The starting design is a 126-residue nanobody that sits against a helical face of its target, a STAS domain-containing protein from Acidihalobacter. Structures and binding effects here are all model predictions, not experimental findings.

Target sequence: MSAFLVRRDADGILHLQGELVARDLPGFLECLAAELQADVMGNITLDLAELDLLDATAVIGLLERLRGLADSGRTVVVRHAPQNLAHSLYRVGALSHPGLQLVEPREEEPYG

Starting nanobody: QVQLQESGGGLVQAGGSLTLSCAVSGLTFDYYDFGWFRQAPGKEREFVAAIHWSDGSTYYTDSVKGRFTISRDNAKNTVFLQMNSLKPEDTAVYYCAAWFFGFGLGPPRESDVDYWGQGTQVTVSS

Co-folded model of the target and the binder:
């Protein structure tokens, strides 16, 4: 059974689901890339409401992919980002890029 | 390969000062925070101070506020802990530590630390 799912809905929003650790990241990013090839001209809207990133490699890997998409000139809207991803994007200044936006990041209790 | 190497520990009289250094290699610093923990004999290792590598902001445990200062030198990839007004209660092995900053907003627990140095002994005599 797969640790993750990438699913496009009827509105074209990509729903990213699962509990990712470093081992899952390459396969996850391949699935994401395949879905993005289906619409190379459109804005990218990702919904992360059901996605949990469980180690640093998973968070960093997805963060870097998002920066790469924005750097390539696509507009990337990330909905319901888990707090560790949203915080990491803020800390590294990624949100200053006009092509990368957070919408309604998830409010989770801090670890300490 | 990640390495954290402490130096600067030693014996000092109460009221004295020491500077600890931690040379860091093998990390992409953008995603990590750095800090110091200490372990007194018979006690658990406790958080002392942290510095955010990306913006330089700092945090301290209450017992060292106003006496200890954490800082960094980006050109040398080195983190420092300036310890002033030392007390016998500060006697401990001091450990440099690094952790990914995405999993917590407060001071890290020991189990949250990804990389540890070997430790350097600080002994404050009365």
């Amino acid at each position: 059974m797969s640790a993750f799912l990438v699913r496009r809905d009827a509105d074209g929003i990509l729903h990213l689901q699962g509990e990712l650790v470093a081992r899952d990241l390459p396969g996850f990013l391949e699935c994401l890339a395949a879905e993005l090839q289906a619409d190379v001209m459109g804005n990218i809207t990702l919904d992360l409401a059901e996605l949990d990133l469980l180690d640093a490699t998973a968070v960093i890997g997805l963060l870097e992919r998002l920066r790469g998409l924005a750097d390539s000139g696509r507009t990337v809207v990330v909905r319901h980002a888990p707090q560790n991803l949203a915080h990491s994007l803020y800390r590294v200044g990624a949100l200053s890029h006009p092509g990368l936006q957070l919408v309604e990041p998830r409010e989770e209790e801090p670890y300490g | 390969q990640v390495q954290l190497q402490e130096s600067g520990g030693g014996l000092v009289q109460a009221g004295g000062s020491l500077t600890l250094s931690c040379a860091v290699s093998g990390l992409t610093f953008d995603y990590y925070d750095f800090g110091w923990f200490r372990q007194a004999p018979g006690k658990e290792r406790e958080f002392v101070a942290a510095i955010h590598w990306s913006d330089g902001s700092t945090y301290y445990t209450d017992s060292v506020k106003g006496r200890f200062t954490i800082s960094r030198d980006n050109a040398k990839n080195t983190v420092f802990l300036q310890m002033n007004s030392l007390k016998p209660e500060d006697t401990a092995v001091y450990y440099c530590a690094a952790w990914f900053f995405g999993f917590g907003l407060g001071p890290p627990r020991e189990s949250d630390v990804d990389y540890w140095g070997q430790g350097t002994q600080v002994t404050v005599s009365s």

Numbering is sequential along each chain, not by an antibody scheme. The binder's Asp33 (CDR1) forms a salt bridge with target Arg91, which also hydrogen-bonds to His52 and Ser54 (CDR2). Tyr31 (CDR1) lies against target Ile60, Leu63, Glu64 and Val92, hydrogen-bonding to Glu64. In CDR3, Phe100 covers target Ala56, Val59 and Ile60; Phe101 meets Ser88 and Arg91; Phe103 meets Asp55, Ala56, Asn84 and Tyr111; and Leu105 meets His87 and Pro110.

Every substitution is in the binder. Each mutant is made from and compared with the reference, the best design so far.

## Mutant 1

Is Tyr31Arg + Ser54Tyr + Gly106Leu an upgrade over the reference?

Prediction: No, it is a large downgrade. The mutant cannot be placed reliably on the target. Tyr31 covered a mostly nonpolar patch and Ser54 bonded to target Arg91, while Gly106 in CDR3 had no steady contact. Added charge or bulk may be responsible, but the substitutions cannot be separated.

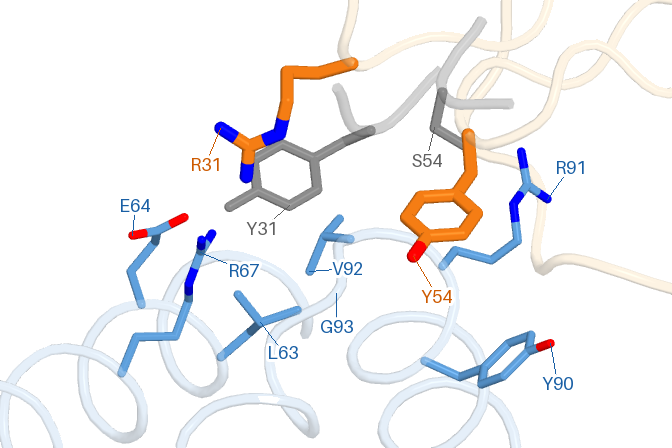
Tyr31Arg and Ser54Tyr overlaid on the reference pose near target Glu64 and Arg91, with old side chains gray, new ones orange and target residues blue. These views use one predicted model apiece and draw its polar contacts as dashes; the discussion ignores those that don't recur across predictions.

## Mutant 2

How does Tyr31Phe + Phe101Asp + Phe103Trp bind compared with the reference?

Prediction: It binds more weakly. Its position on the target is uncertain. Tyr31 loses the hydroxyl that reached target Glu64, and Phe103 grows. Aspartate at 101 could in principle pair with target Arg91, but may be a poor exchange for the ring that lay against it.

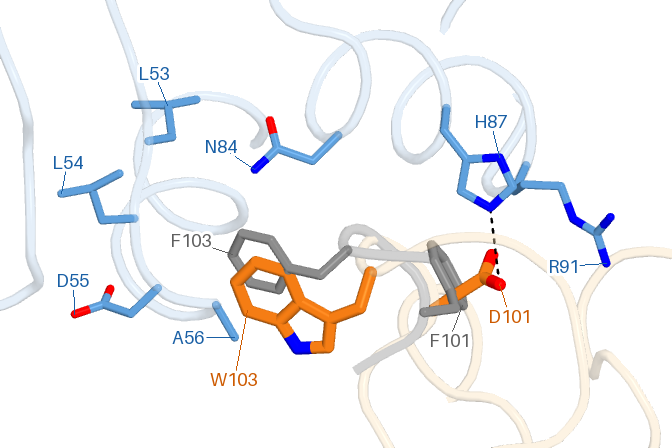
Phe103Trp and Phe101Asp with target Asp55, Asn84, His87 and Arg91.

## Mutant 3

Would His52Asn make this binder worse or better?

Prediction: Better. His52 both pressed against target Arg91 and hydrogen-bonded to it; Asn52 keeps only the bond. A neutral amide is a good acceptor for arginine, although the contacts alone do not explain the gain. This mutant becomes the reference.

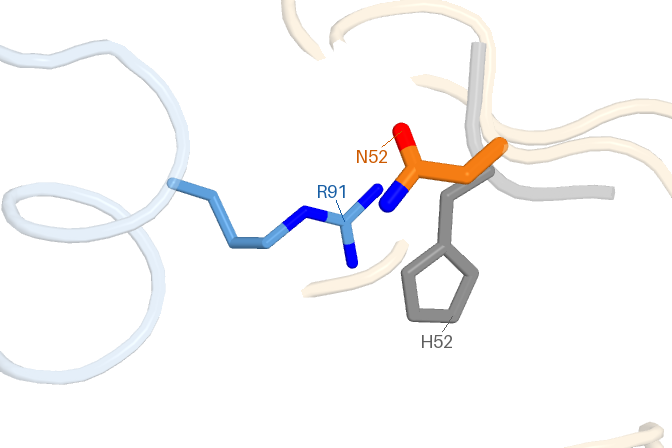
His52Asn beside target Arg91.

## Mutant 4

Does Tyr31Phe + Phe101Met + Phe103Asn strengthen binding?

Prediction: No, binding gets much weaker. No dependable pose emerges. Besides the Tyr31 hydroxyl, the mutant gives up the rings of Phe101, against target Ser88 and Arg91, and Phe103, which in this reference meets target Leu54, Asp55 and Asn84. No single loss can be blamed.

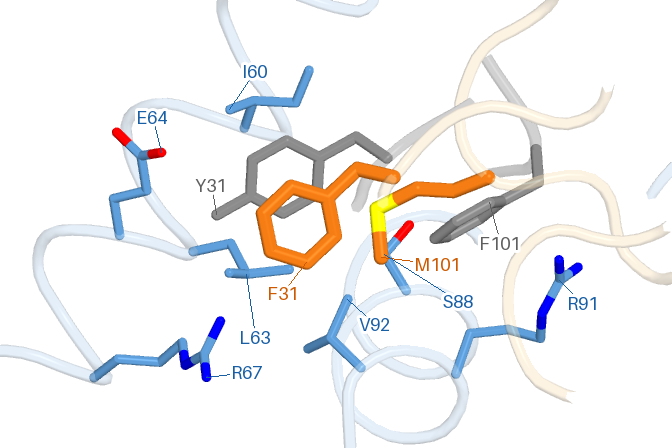
Tyr31Phe and Phe101Met overlaid on the reference pose near target Ile60, Glu64, Ser88 and Arg91.

## Mutant 5

Imagine a binder differing from the reference only by Tyr31His + Ser54Glu + Phe101Trp. How would its affinity compare?

Prediction: Much lower affinity. The model finds no convincing placement. Histidine is more polar than tyrosine for the patch around target Ile60, and tryptophan may crowd Ser88 and Arg91. If glutamate at 54, where serine only grazed target Arg91, offers any attraction, it does not compensate.

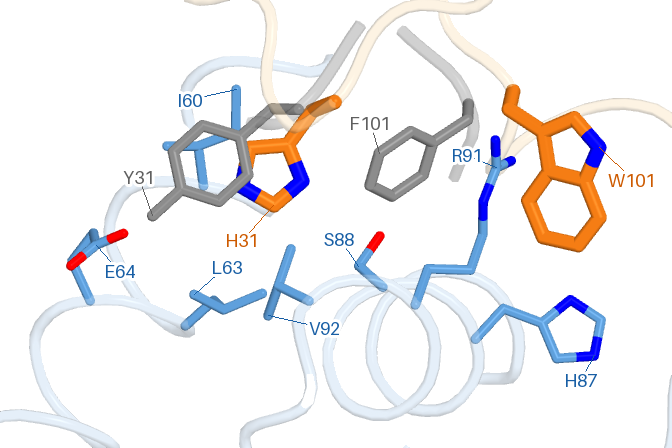
Tyr31His and Phe101Trp with target Ile60, Glu64, Ser88 and Arg91.

## Mutant 6

What word describes the binding consequence of Tyr31Phe + Phe103Asn + Gly104Arg?

Prediction: Improvement. The substituted residues themselves touch little. Phe31 retains only target Ile60, Asn103 trades its predecessor's contacts for a brush with His87, and Arg104 grazes His87 and Glu108, where glycine grazed His87 and Tyr111.

The pose shifts, however. The Gly102 backbone gains a hydrogen bond to target His87, and Leu105 gains Tyr90 and Arg91, which plausibly explains the benefit. Mutant 4 shared two of these substitutions, so its decline probably reflects losing Phe101, lacking Arg104, or both. All three are carried forward.

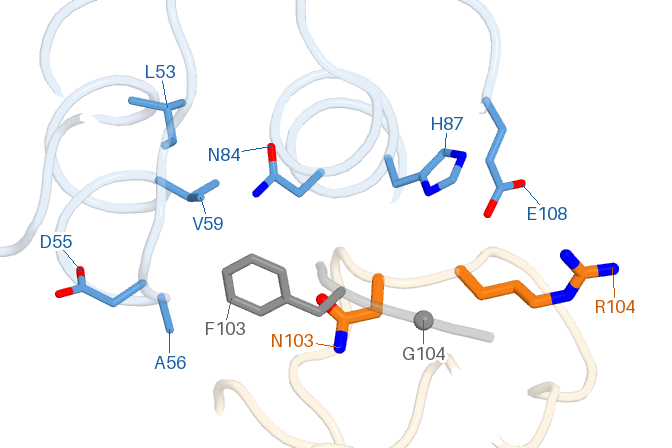
Phe103Asn and Gly104Arg with target Asp55, Asn84, His87 and Glu108.

## Mutant 7

Is Arg104Ala an upgrade over the reference?

Prediction: No, it is a downgrade. Alanine still brushes target His87 but loses Glu108, and the pose moves. Phe31 gains target Leu63 and Val92, and the backbone bond to His87 passes from Gly102 to Phe101, while Leu105 loses Tyr90 and Arg91. Position 104 seems to act indirectly, through how the loop sits.

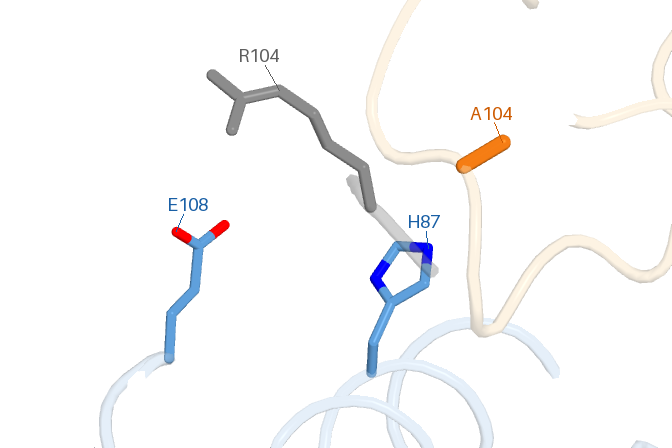
Arg104Ala near target His87 and Glu108.

## Mutant 8

How does Phe100Trp bind compared with the reference?

Prediction: It binds far more weakly. Phe100 rested on the nonpolar side chains of target Ala56, Val59 and Ile60; with tryptophan, the complex has no reliable arrangement. The site appears to need a particular shape, which the larger ring lacks.

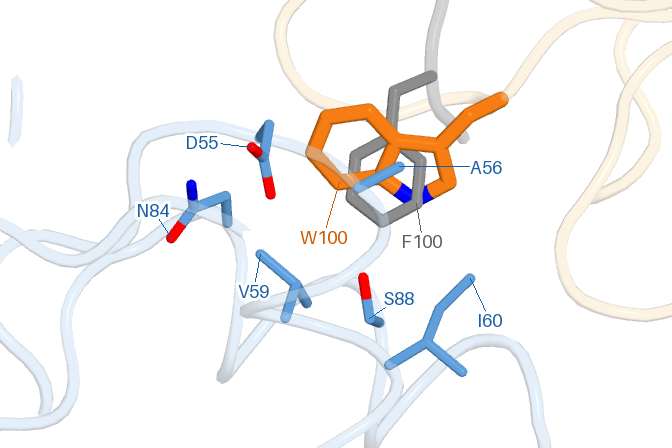
Phe100Trp with target Ala56, Val59 and Ile60.

## Mutant 9

Would Leu105Thr make this binder worse or better?

Prediction: Much worse. Leu105 nestled against target His87, Tyr90 and Arg91, and the mutant has no clear docking position. Threonine is shorter, more polar and branched next to the backbone, so it probably cannot fill the same space.

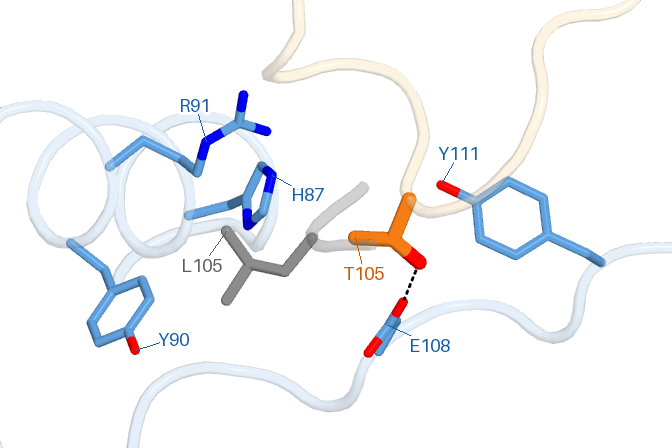
Leu105Thr with target His87, Tyr90 and Arg91.

## Mutant 10

Does Asn52Arg + Gly102Thr + Leu105Gly strengthen binding?

Prediction: No, binding gets far weaker. The pose is unresolved, and each substitution is suspect. Position 52, lightly touching target Arg91 in this reference, acquires a like charge. Threonine may distort the backbone that bonded to target His87, and glycine removes the Leu105 side chain entirely.

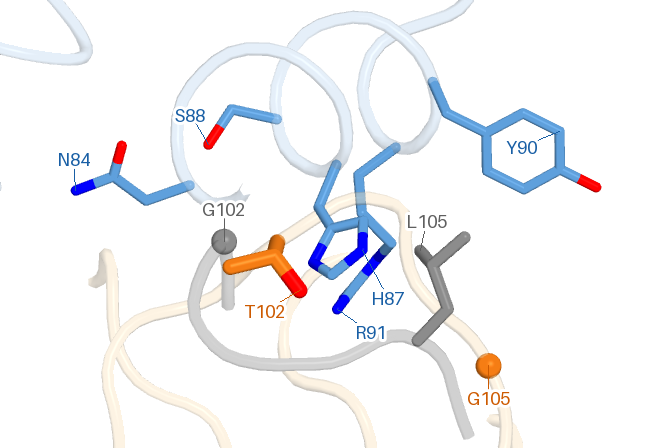
Leu105Gly and Gly102Thr overlaid on the reference pose near target His87, Tyr90 and Arg91.

## Mutant 11

Imagine the reference with Phe31Tyr + Leu105Phe + Arg109Tyr. How would its affinity compare?

Prediction: Much lower affinity. Tyr31 restores the hydrogen bond to target Glu64, but in a shifted pose Phe105 keeps only His87. In CDR3, position 109 exchanges a salt bridge with target Glu108 for contact with target Tyr111, which Arg104 also reaches. The gains apparently do not offset the losses.

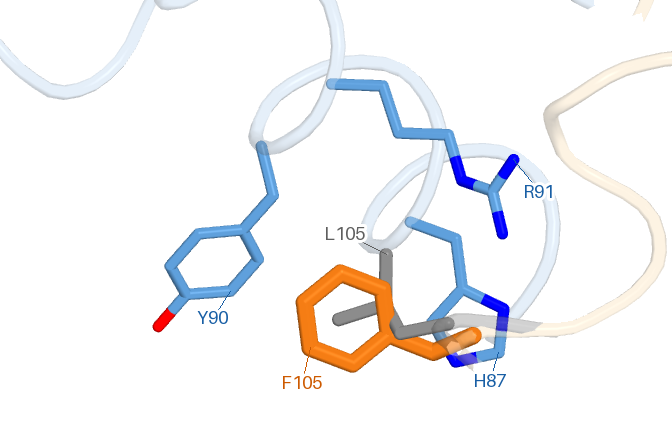
Leu105Phe with target His87, Tyr90 and Arg91.

## Mutant 12

What word describes the binding consequence of Phe100Pro?

Prediction: Decline, and a steep one. No trustworthy pose remains. Proline removes the ring covering target Ala56, Val59 and Ile60, and restricts the backbone. Together with the tryptophan result, this suggests a close fit for phenylalanine.

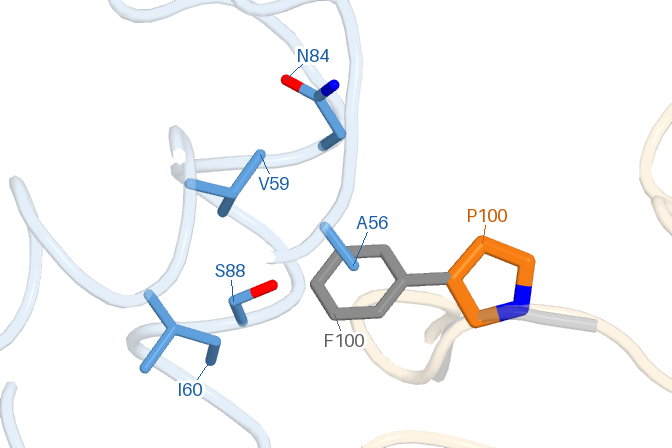
Phe100Pro overlaid on the reference pose near target Ala56, Val59 and Ile60.

## Mutant 13

Is Phe31Tyr + Asn103Ser + Leu105Phe an upgrade over the reference?

Prediction: No, it is a major downgrade. Tyr31 again bonds to target Glu64, and Ser103 skims His87 as asparagine did. Phe105 reaches target His87 and Tyr90 but loses Arg91. A flat ring may fit less well than leucine, though these modest contact changes hardly explain so large a drop.

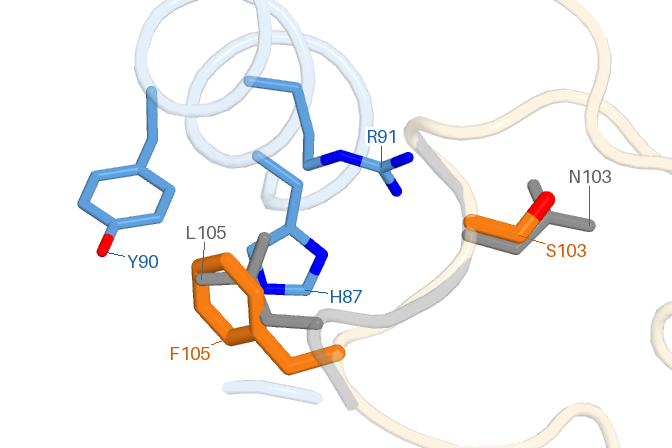
Leu105Phe and Asn103Ser with target His87, Tyr90 and Arg91.

## Mutant 14

How does Asp33Ser + Gly102Leu + Arg109Gln bind compared with the reference?

Prediction: It binds much more weakly. The mutant cannot be docked with confidence. It removes the charges behind the salt bridges from Asp33 to target Arg91 and from Arg109 to target Glu108, and adds bulk where the Gly102 backbone met His87. Their separate costs are unknown.

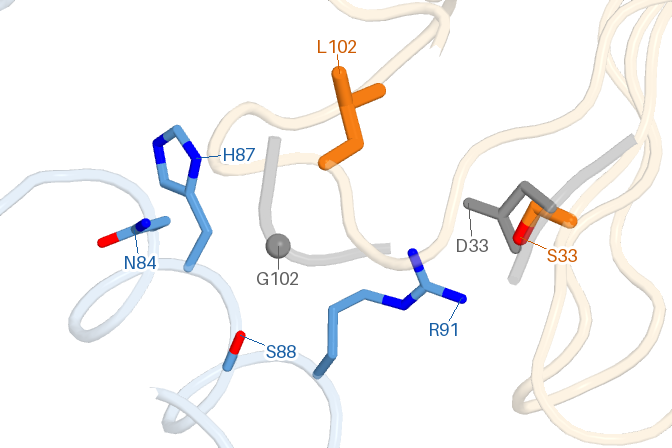
Gly102Leu and Asp33Ser overlaid on the reference pose near target His87 and Arg91.

## Mutant 15

Would Phe31Tyr + Arg104Phe + Leu105Met make this binder worse or better?

Prediction: Worse. The pose shifts, and Tyr31 adds target Leu63, Val92 and the Glu64 hydrogen bond. Phe104 only grazes target His87, while Met105 loses Tyr90 and Arg91. As in mutant 7, broader contact at 31 appears not to make up for reduced contact at 105.

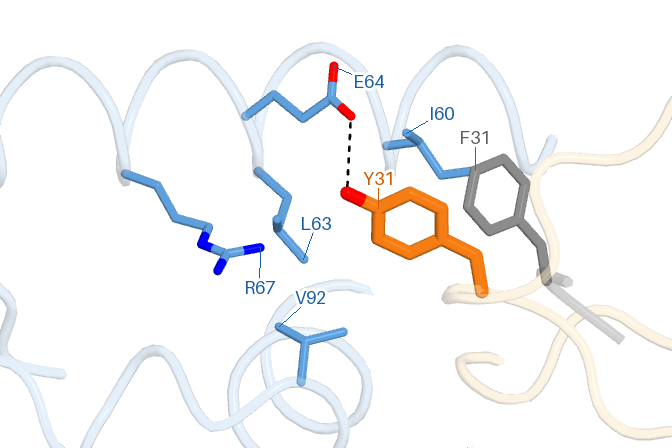
Phe31Tyr with target Ile60, Leu63, Glu64 and Val92.

## Mutant 16

Does Asn52Gln + Arg104Ile + Arg109Lys strengthen binding?

Prediction: Yes, it strengthens binding. Where Asn52 had only a glancing contact, the longer Gln52 lies against target Arg91 and hydrogen-bonds to it. Ile104 just touches target His87, and Lys109 has no steady partner, so the contacts with target Glu108 appear dispensable. Glutamine is a plausible source of the gain, but is not tested alone. This mutant becomes the reference.

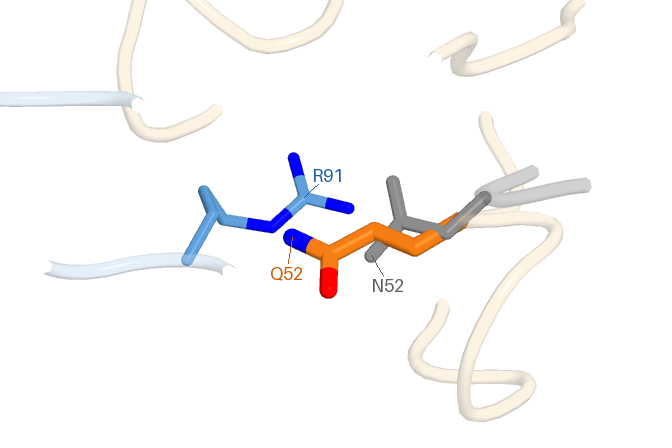
Asn52Gln beside target Arg91.

## Mutant 17

Imagine the reference with Tyr32Ser + Ile104Ser + Leu105Met. How would its affinity compare?

Prediction: Lower affinity. Position 32 in CDR1 loses a faint contact with target Ala56, and Ser104 brushes His87 as isoleucine did. Met105 again keeps target His87 but loses Tyr90 and Arg91, suggesting that an unbranched chain fills this site less well than leucine.

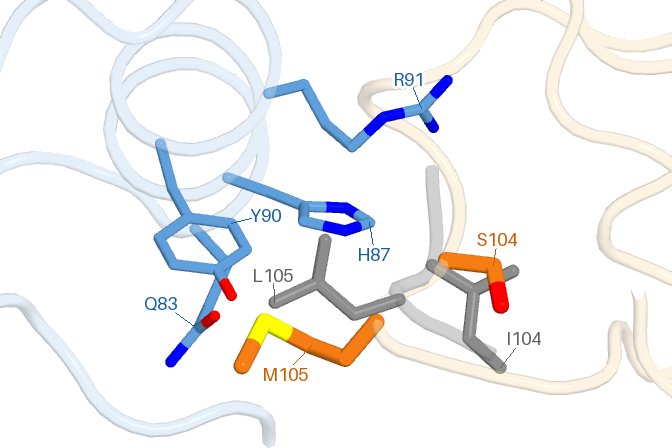
Leu105Met and Ile104Ser with target His87, Tyr90 and Arg91.

## Mutant 18

What word describes the binding consequence of Phe100Trp + Leu105Val + Ser111Ile?

Prediction: Decline, by a wide margin. The placement is unreliable, as it was with Phe100Trp alone. Valine also shortens the side chain that reached target His87, Tyr90 and Arg91. The binder's Ser111, in CDR3, had no steady contact, and its role is unclear.

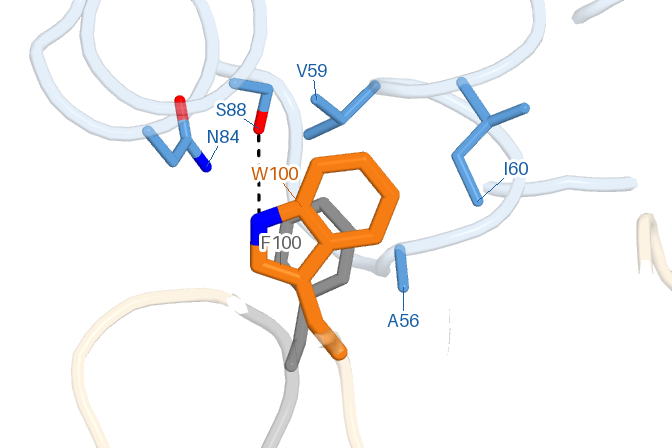
Phe100Trp with target Ala56, Val59, Ile60 and Ser88.

## What this target wants

The best design is mutant 16, which differs from the start by Tyr31Phe + His52Gln + Phe103Asn + Gly104Ile + Arg109Lys. It is predicted to bind far better, with moderate confidence in the modelled interface.

Final nanobody: QVQLQESGGGLVQAGGSLTLSCAVSGLTFDFYDFGWFRQAPGKEREFVAAIQWSDGSTYYTDSVKGRFTISRDNAKNTVFLQMNSLKPEDTAVYYCAAWFFGNILGPPKESDVDYWGQGTQVTVSS

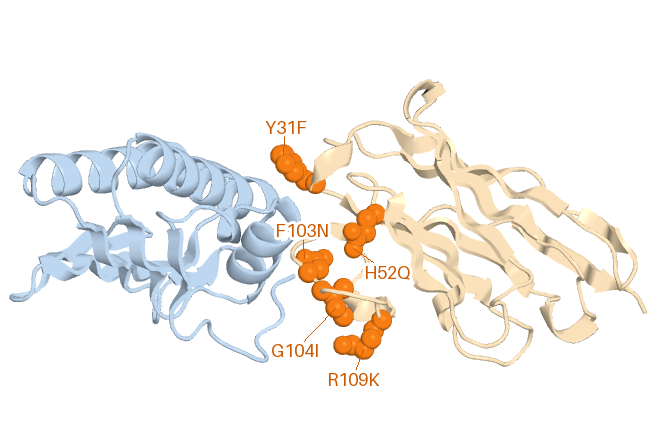
The final complex, with the target pale blue, the binder pale orange and side chains that differ from the start as orange spheres.

The predictions favor a closely fitted hydrophobic CDR3. Single substitutions give the clearest support for Phe100, over target Ala56, Val59 and Ile60, and for Leu105, against target His87, Tyr90 and Arg91. Phe101, which finally contacts target Ile60, Ser88, Arg91 and Val92, and Gly102, whose backbone bonds to His87, also look worth keeping, though they were changed only in combinations.

Around target Arg91, the predictions favor an acidic partner, Asp33, and a neutral amide at 52, glutamine in the best design. Phe31 against target Ile60 is sufficient, and position 104 accepts arginine or isoleucine, with alanine less favorable than arginine.

They argue against tryptophan or proline at 100, any tested replacement for Leu105 and, less certainly, a positive charge at 52 or a side chain at 102. Regaining the hydrogen bond to target Glu64 never paid off when the binder's Leu105 was given up with it.